# Fitting a minibinder to unc-119 homolog A

A site built largely from β-strands poses a double chemical problem. Exposed backbone needs precisely aligned hydrogen-bond partners, while nearby nonpolar side chains need cover from water, all amid scattered charges. Protein unc-119 homolog A presents such a site to a 77-residue minibinder.

Target sequence: MESGTVLFEITKPPASEREHGGKKATNAGRFYQFTPAFLRLRQVGATVEFTVGEKPIGHFRMIERHYFRDQLLKSFDFQFGFCIPSSKNTCEHIYEFPQLSEDLIQEMILHPYETQSDSFYFVDNKLVMHNKADYSYSGGP

Starting binder: PRRRRLRIILVYDADGEEKTDTLTIWIRAPDVDLRPLAEAGADYLLFYAAIRGDGDIDYDSLKPSNGWTVRVEEADE

Structure prediction before any mutation:
């Protein structure tokens, strides 16, 4: 088919903006600015396409939890297993967002960065990554 | 609302080698800002790179001093 139409590019600056020598450079801060329209999405599908070298990928598991303040909104538990070596592989999962009450949605829109996620990634039952993010749904600047 | 298919293409440097990974997503929203979605997608792809590495991710290696680039393309449904 075709490669599609390029919309834009984002270049992340070099890590020179990070402190050297600090082991506290955990995944301490992703800040995402979404519009209120994102809270009306019920489903987002993702297909990751990657090429595995000669080594197979073992069992993968991702647990992602979303909170507003101290209230757990949703927990996702996604797993997949063996990938075929030396070929392109795809991994597909669908994020099904829960239907939140209108009052909660309004609170989330009115309180930017008080919606948070924690994502835990496991390979062969070993935690290999933990990401944290804060979300705004007020439309950004 | 029409479904849009997006390809998020990450180019980064890991262990001295340039790598390219692709995430294809679809959404059902007519007017969403795609930039935060692209940034989240890039983070997602960097994590998949860790899975391929068979071990702990060194975040400084995945976000090397050279940075990374993400390109977003819209594909036909």
């Amino acid at each position: 088919m075709e490669s599609g139409t390029v919309l834009f590019e984002i270049t992340k600056p070099p890590a020179s903006e990070r402190e050297h020598g600090g082991k506290k450079a955990t995944n301490a801060g992703r800040f995402y600015q979404f519009t209120p329209a994102f809270l009306r999405l019920r489903q987002v599908g993702a297909t990751v396409e990657f090429t595995v070298g000669e080594k197979p990928i073992g069992h993968f598991r991702m647990i992602e939890r979303h909170y507003f303040r101290d209230q757990l909104l949703k927990s996702f538990d996604f797993q997949f297993g063996f990938c075929i070596p030396s070929s392109k592989n795809t991994c597909e999962h669908i994020y099904e967002f829960p239907q939140l009450s209108e009052d909660l949605i309004q609170e989330m829109i009115l309180h930017p960065y008080e919606t948070q996620s924690d994502s835990f990634y496991f390979v062969d039952n070993k935690l290999v990554m933990h990401n944290k993010a804060d979300y705004s749904y007020s439309g950004g600047p | 609302p029409r479904r849009r298919r997006l390809r998020i293409i990450l180019v980064y440097d890991a262990d001295g080698e340039e790598k390219t990974d692709t995430l294809t997503i679809w959404i059902r929203a007519p007017d969403v800002d795609l930039r935060p979605l692209a940034e989240a997608g890039a983070d997602y792809l960097l994590f998949y790179a860790a899975i391929r590495g068979d071990g702990d991710i060194d975040y400084d290696s995945l976000k090397p001093s050279n940075g990374w680039t993400v390109r977003v393309e819209e594909a036909d449904e």

Every structure here is computed, and every gain, loss or neutral effect is an estimate rather than a measurement.

The binder meets the target mainly through its second and third strands and its helix. Each round alters the baseline, meaning the best design so far. Residues belong to the binder unless marked as the target's.

## Round 1: I25->Y and E73->N

What happens when strand 2 gains an aromatic ring and strand 3 loses a charge?

Result: The pair is predicted to be deleterious, and the baseline stays. I25 rests against target A46, and E73 against target T5 and V6. The variant cannot be placed reliably, so crowding by tyrosine is only a possible explanation.

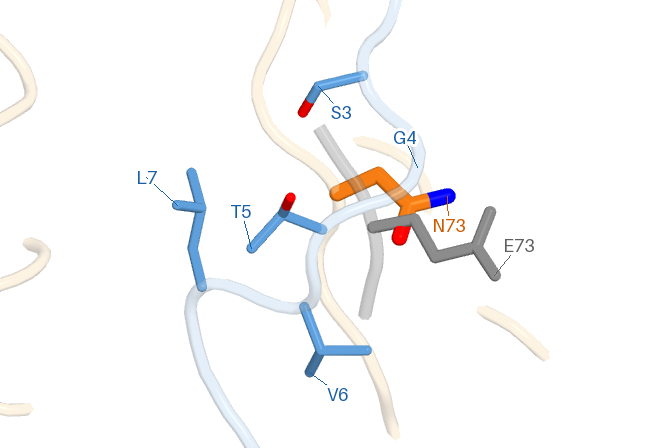
E73->N beside target S3 through L7, with the old side chain gray, the new one orange and target residues blue. Only one of the repeated predictions is pictured each time, with dashes for its possible hydrogen bonds; the discussion ignores those that don't recur across predictions.

## Round 2: L45->E and V72->S

Can two nonpolar positions take polar side chains?

Result: This variant is predicted to bind worse and is dropped. L45 only grazes target V48, but V72 pairs with the backbone of target L7 and F8 and covers the latter's ring. Serine would presumably cover it poorly, although no dependable pose is available to check.

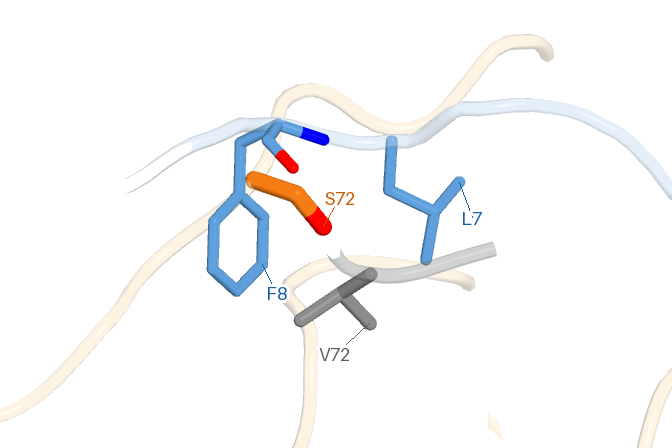
V72->S overlaid on the baseline pose, near target L7 and F8.

## Round 3: Y48->I and K63->L

How do branched hydrocarbons fare in place of a helix tyrosine and a loop lysine?

Result: The effect is predicted to be neutral, leaving the baseline unchanged. Y48 contacts target V48, F60 and F80, whereas I48 meets target F50. L63 removes a positive charge near target R18 and R30 and lies against target A15 and R18. The effects may cancel, or both may be small.

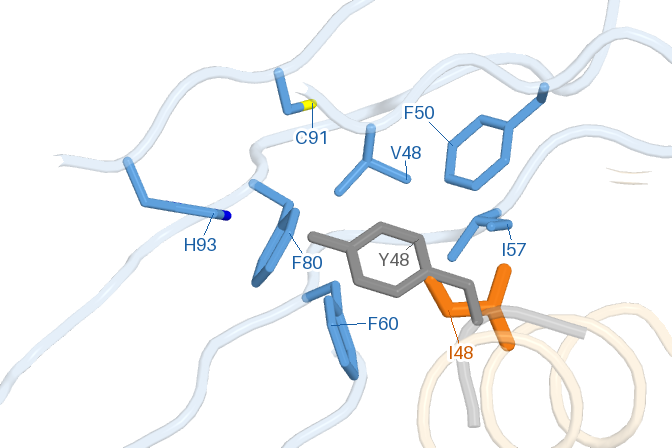
Y48->I among target V48, F50, F60 and F80.

## Round 4: W26->S and I51->E

What follows from a small hydroxyl group on strand 2 and an acid on the helix?

Result: Predicted binding worsens, so neither change is kept. W26 lies over target Q43 and G45, and I51 against target I57, F60 and V123. The new pose is uncertain, but burying a carboxylate in that nonpolar patch would probably be costly.

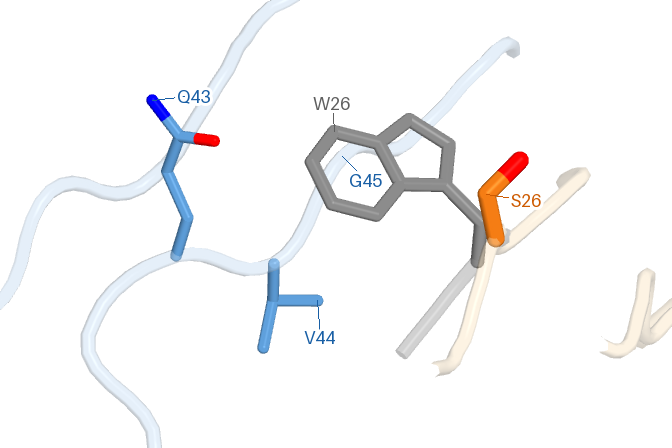
W26->S overlaid on the baseline pose, beside target Q43, V44 and G45.

## Round 5: T22->A and E73->D

Does side-chain length matter at these strand positions?

Result: Shortening both is predicted to be deleterious, and the baseline holds. T22 pairs with the backbone of target E49, while E73 touches target T5 and V6. No reliable arrangement emerges, perhaps because alanine and aspartate favor strands less than the residues they replace.

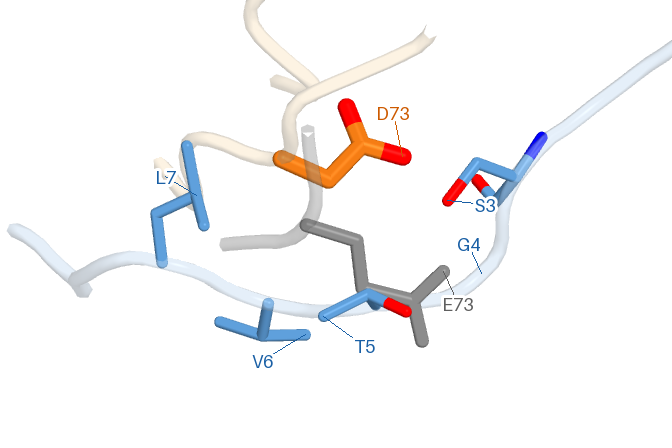
E73->D alongside target S3 through L7.

## Round 6: Y48->R and K63->T

What if the helix gains a positive charge as the loop gives one up?

Result: The exchange is predicted to be neutral and is not retained. R48 leaves the nonpolar partners of Y48 to hydrogen-bond with the backbone of target T51, and T63 touches target A15. The binder shifts: D76 gains a hydrogen bond to target S3, while T22 loses its pairing with target E49.

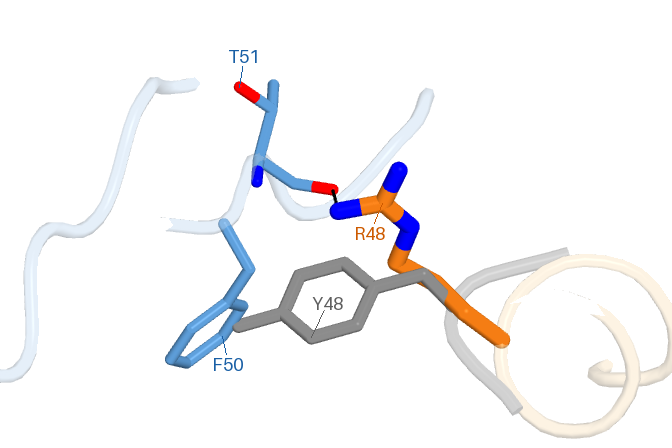
Y48->R near target F50 and T51, with the old binder overlaid on the new pose.

## Round 7: V70->N and R71->I

Can neighbors on strand 3 trade polar and nonpolar character?

Result: The variant is predicted to bind worse and is set aside. V70 pairs with and leans on target I10, while R71 forms a salt bridge with target E9. Isoleucine cannot make that bridge, and asparagine suits strands poorly, but without a trustworthy pose the cause stays open.

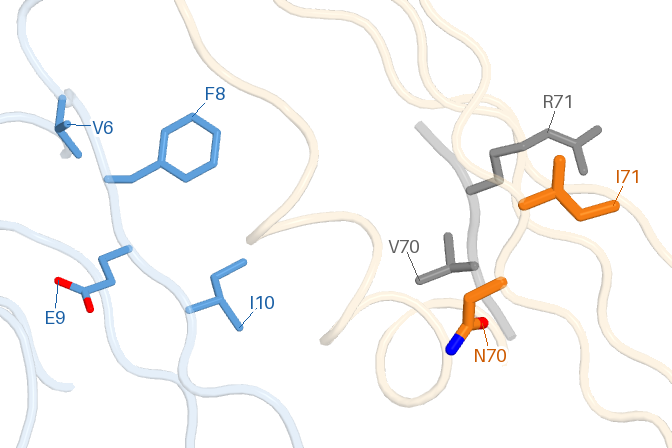
V70->N and R71->I with target V6, F8, E9 and I10.

## Round 8: K63->Y and A75->E

How does the binder respond to an aromatic loop residue and another acid on strand 3?

Result: The pair is predicted to be beneficial and becomes the baseline. Y63 only brushes target K12, and position 75 still scarcely reaches target G4. Relief of repulsion between K63 and target R18 and R30 may help, though rounds 3 and 6 remove that charge with no net gain. Elsewhere, F47 gains contact with target N131 and I25 loses target A46.

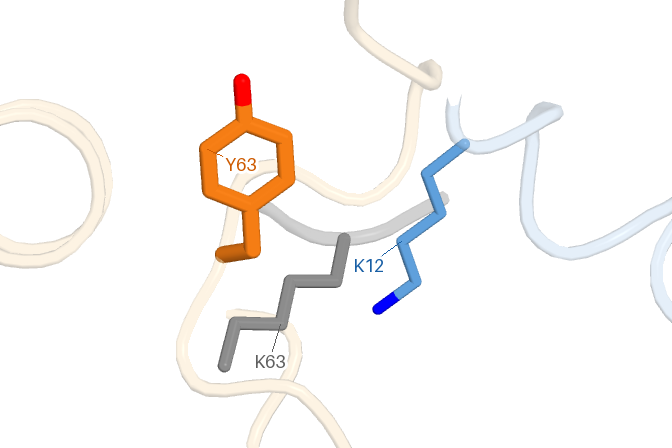
K63->Y near target K12, with the old binder overlaid on the new pose.

## Round 9: L6->Y and T24->S

What comes of enlarging a side chain on strand 1 and trimming one on strand 2?

Result: Predicted binding is about the same, so the baseline stands. Y6 settles against target L7, which leucine hardly reaches. S24 preserves the backbone hydrogen bond to target T47, a bond that does not involve threonine's methyl group.

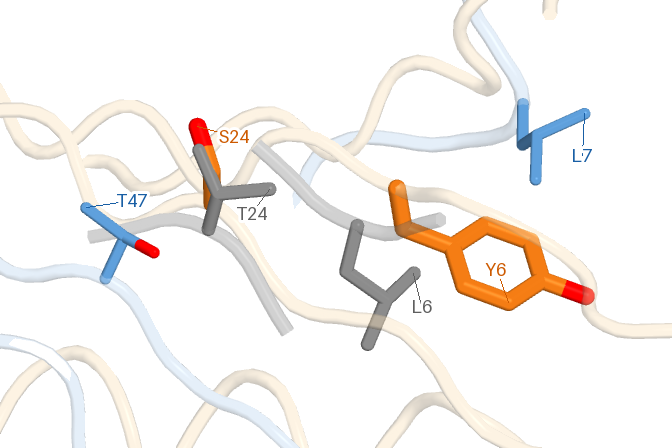
L6->Y and T24->S with target L7 and T47.

## Round 10: D43->S and Y48->S

Can serine serve at two inward-facing helix positions?

Result: These changes are predicted to be deleterious and are discarded. D43 forms a salt bridge with target R30 and a hydrogen bond with target Y32, while Y48 now rests on target F50 and F60. Serine is probably too short for either role, though the variant's placement is unresolved.

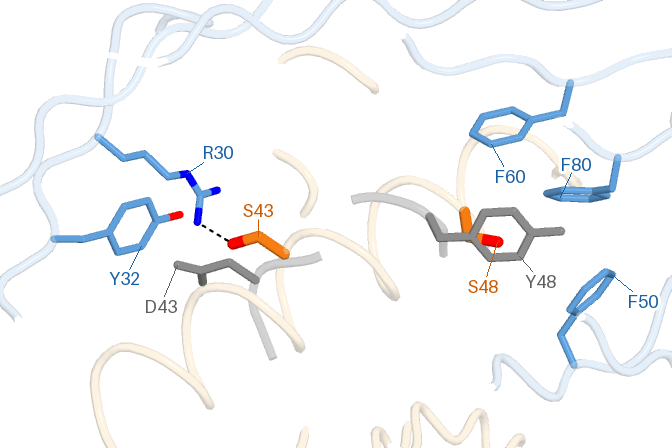
D43->S and Y48->S with target R30, Y32, F50, F60 and F80.

## Round 11: V32->I and Y48->I

What does isoleucine at 48 do alongside a slightly larger loop residue?

Result: This design is predicted to bind far better and is the new baseline. I32 keeps valine's contact with target F38 and also reaches target A37. I48 retains target F50 and F60, while L34 gains contact with target F38 and Y44 with target H93. A snugger overall fit is plausible. Since both the partner change and the background differ from round 3, neither isoleucine can take sole credit.

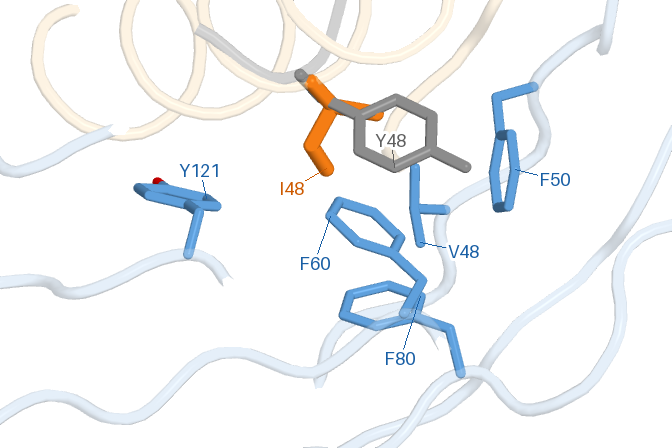
Y48->I among target V48, F50, F60, F80 and Y121.

## Round 12: W26->E and W68->V

What is the effect of replacing these two tryptophans?

Result: The effect is predicted to be strongly deleterious, and both tryptophans stay. W26 covers target G45, W68 covers target I10 and K12, and each also pairs through its backbone. No credible pose emerges. Lost coverage could matter, as could placing an acid near target E92.

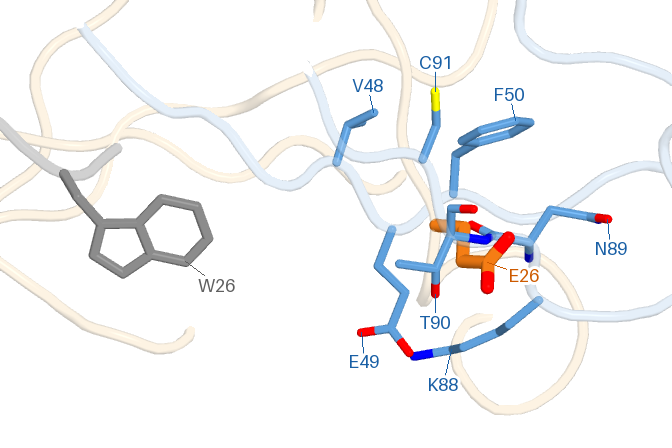
W26->E overlaid on the baseline pose, with target V48 through F50 and K88 through C91.

## Round 13: T22->V and P36->A

How do a strand-favoring valine and a helix-favoring alanine perform?

Result: Binding is predicted to be worse, and the baseline remains. V22 keeps the backbone bond to target E49 but lacks the hydroxyl that threonine also bonds with. A36 touches target F34 but loses proline's contact with target Q33. These losses may outweigh any gain in structural preference.

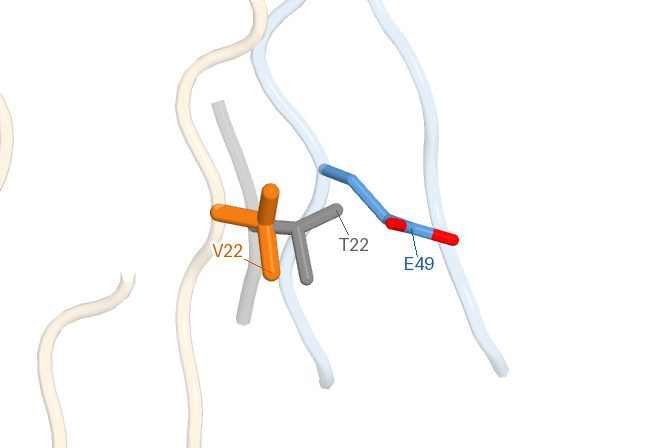
T22->V beside target E49.

## Round 14: P36->R and Y44->L

Does the helix accommodate arginine at 36 together with leucine at 44?

Result: The variant is predicted to bind far worse and is not kept. P36 fits against target Q33 and F34. Y44 contacts target M62, H93 and Y121 and hydrogen-bonds to the histidine. Leucine cannot supply that bond and arginine may be too bulky, but the pose is too uncertain to say.

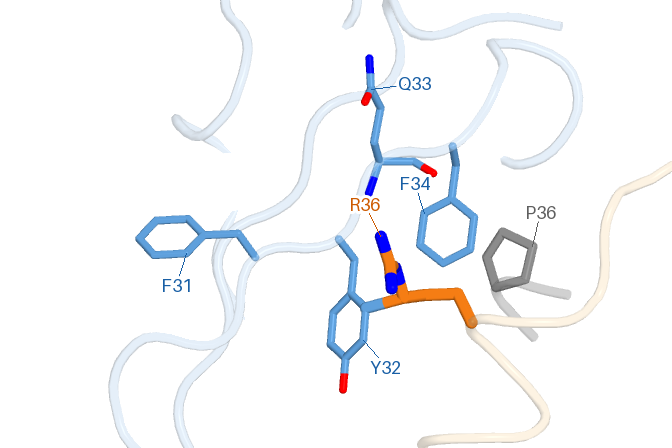
P36->R beside target F31, Y32, Q33 and F34.

## Round 15: Y63->D and D76->S

What if an acid moves from the tail to the loop facing the target's arginines?

Result: The move is predicted to be strongly deleterious, so the baseline is unchanged. D63 gains a salt bridge with target R18 but gives up tyrosine's contact with target R30. S76 loses the backbone pairing of D76 with target S3. An exposed salt bridge competes with water and may not repay such losses.

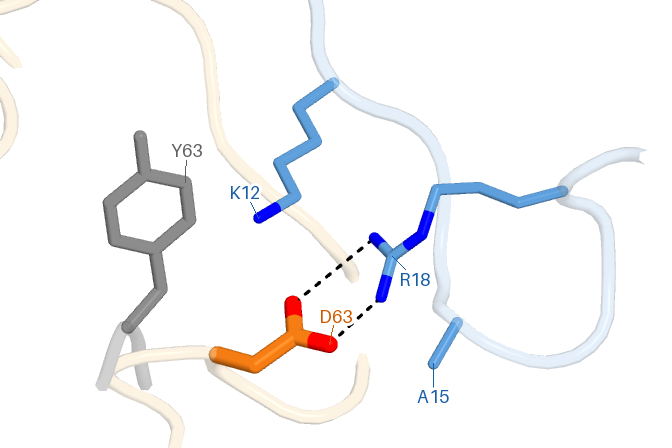
Y63->D near target K12, A15 and R18, with the old binder overlaid on the new pose.

## Round 16: T24->I and T69->D

Can one strand threonine become nonpolar and another acidic?

Result: Together the changes are predicted to be deleterious, and neither carries forward. I24 maintains backbone pairing with target T47. T69 touches target E9 and hydrogen-bonds to target T11, whereas D69 merely skims target I10. Repulsion from target E9 may contribute.

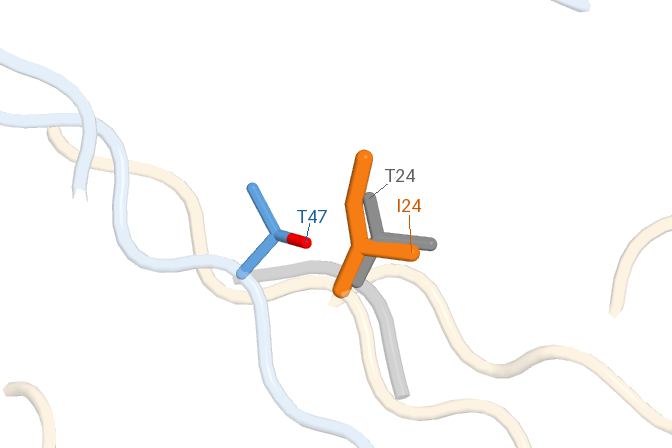
T24->I beside target T47.

## Round 17: L23->G and L37->Q

What happens when two leucines give way to glycine and glutamine?

Result: Predicted binding is far worse, and the leucines remain. L23 sits against target V48, while L37 only grazes target F34 and F38. The variant has no well-defined pose. Glycine may loosen strand 2, and either change could disturb the binder's own core.

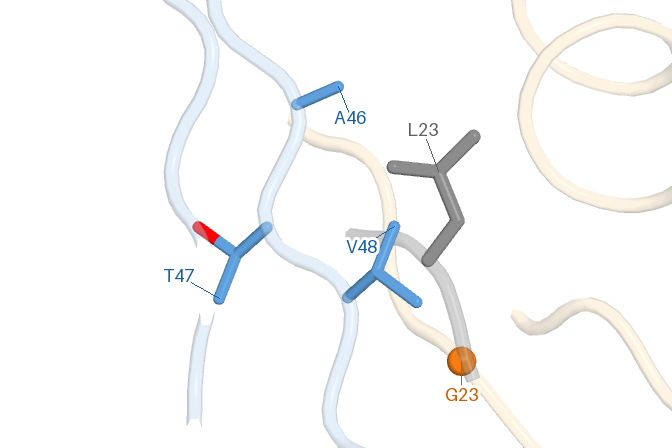
L23->G near target A46, T47 and V48.

## Round 18: W26->R and R52->V

How does adding an arginine to strand 2 while removing one from the helix play out?

Result: The combination is predicted to be beneficial and becomes the baseline. R26 keeps the backbone bond to target G45, adding a hydrogen bond to target T47 and a salt bridge with target E92. Where R52 makes only glancing contacts, V52 nestles among target F50, V52, I57 and F60 and bonds to the backbone of target G53. Both changes appear to suit their surroundings, so their contributions cannot be separated.

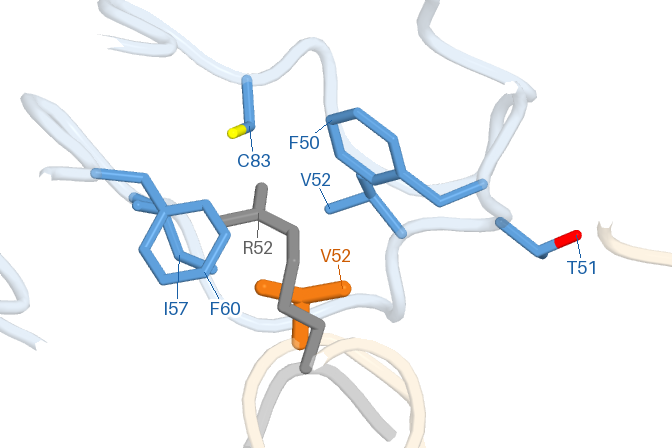
R52->V among target F50, V52, I57 and F60.

## Round 19: L37->F and F47->Q

What if the helix gains an aromatic ring at one position and loses one at another?

Result: The design is predicted to bind worse, leaving the baseline in place. F37 reaches target F34, F38 and V44. Q47 keeps phenylalanine's partners, target Y121, M129 and N131, and hydrogen-bonds to the tyrosine. These local contacts do not explain the decline, although elsewhere T22 loses a hydrogen bond to target E49 and I48 loses target V48.

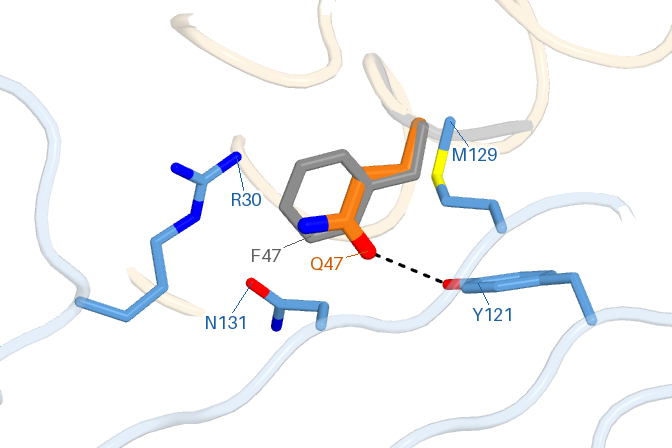
F47->Q with target R30, Y121, M129 and N131.

## The resulting design

The best design is that of round 18, predicted to bind far better than the start. It carries W26->R, V32->I, Y48->I, R52->V, K63->Y and A75->E.

Final binder: PRRRRLRIILVYDADGEEKTDTLTIRIRAPDIDLRPLAEAGADYLLFIAAIVGDGDIDYDSLYPSNGWTVRVEEEDE

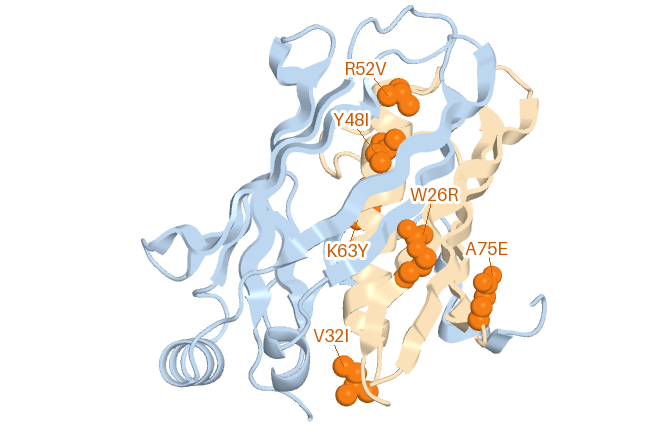
The final complex, with the target pale blue, the binder pale orange and side chains that differ from the start as orange spheres.

## What this target wants

The predictions favor backbone pairing along two target strands. Binder positions 22, 24 and 26 pair with target E49, T47 and G45, while positions 68, 70, 72 and 74 follow target K12 back to T5. Favored designs furnish these strands with nonpolar L23, W68, V70 and V72, hydrogen-bonding threonines at 22 and 69, and arginines at 26 and 71 near target acids.

Between the strands, the predictions favor branched hydrocarbons at 48, 51 and 52 around target F60, aromatic rings at 44 and 47, and a hydrogen-bonding aspartate at 43. I32 and P36 cover the region around target F38, and uncharged Y63 lies against target R30.

They generally disfavor small or acidic residues at nonpolar contacts, poor strand formers in the paired strands, and trading established packing for a lone salt bridge. Because every round makes two changes, these preferences for individual positions remain inferences.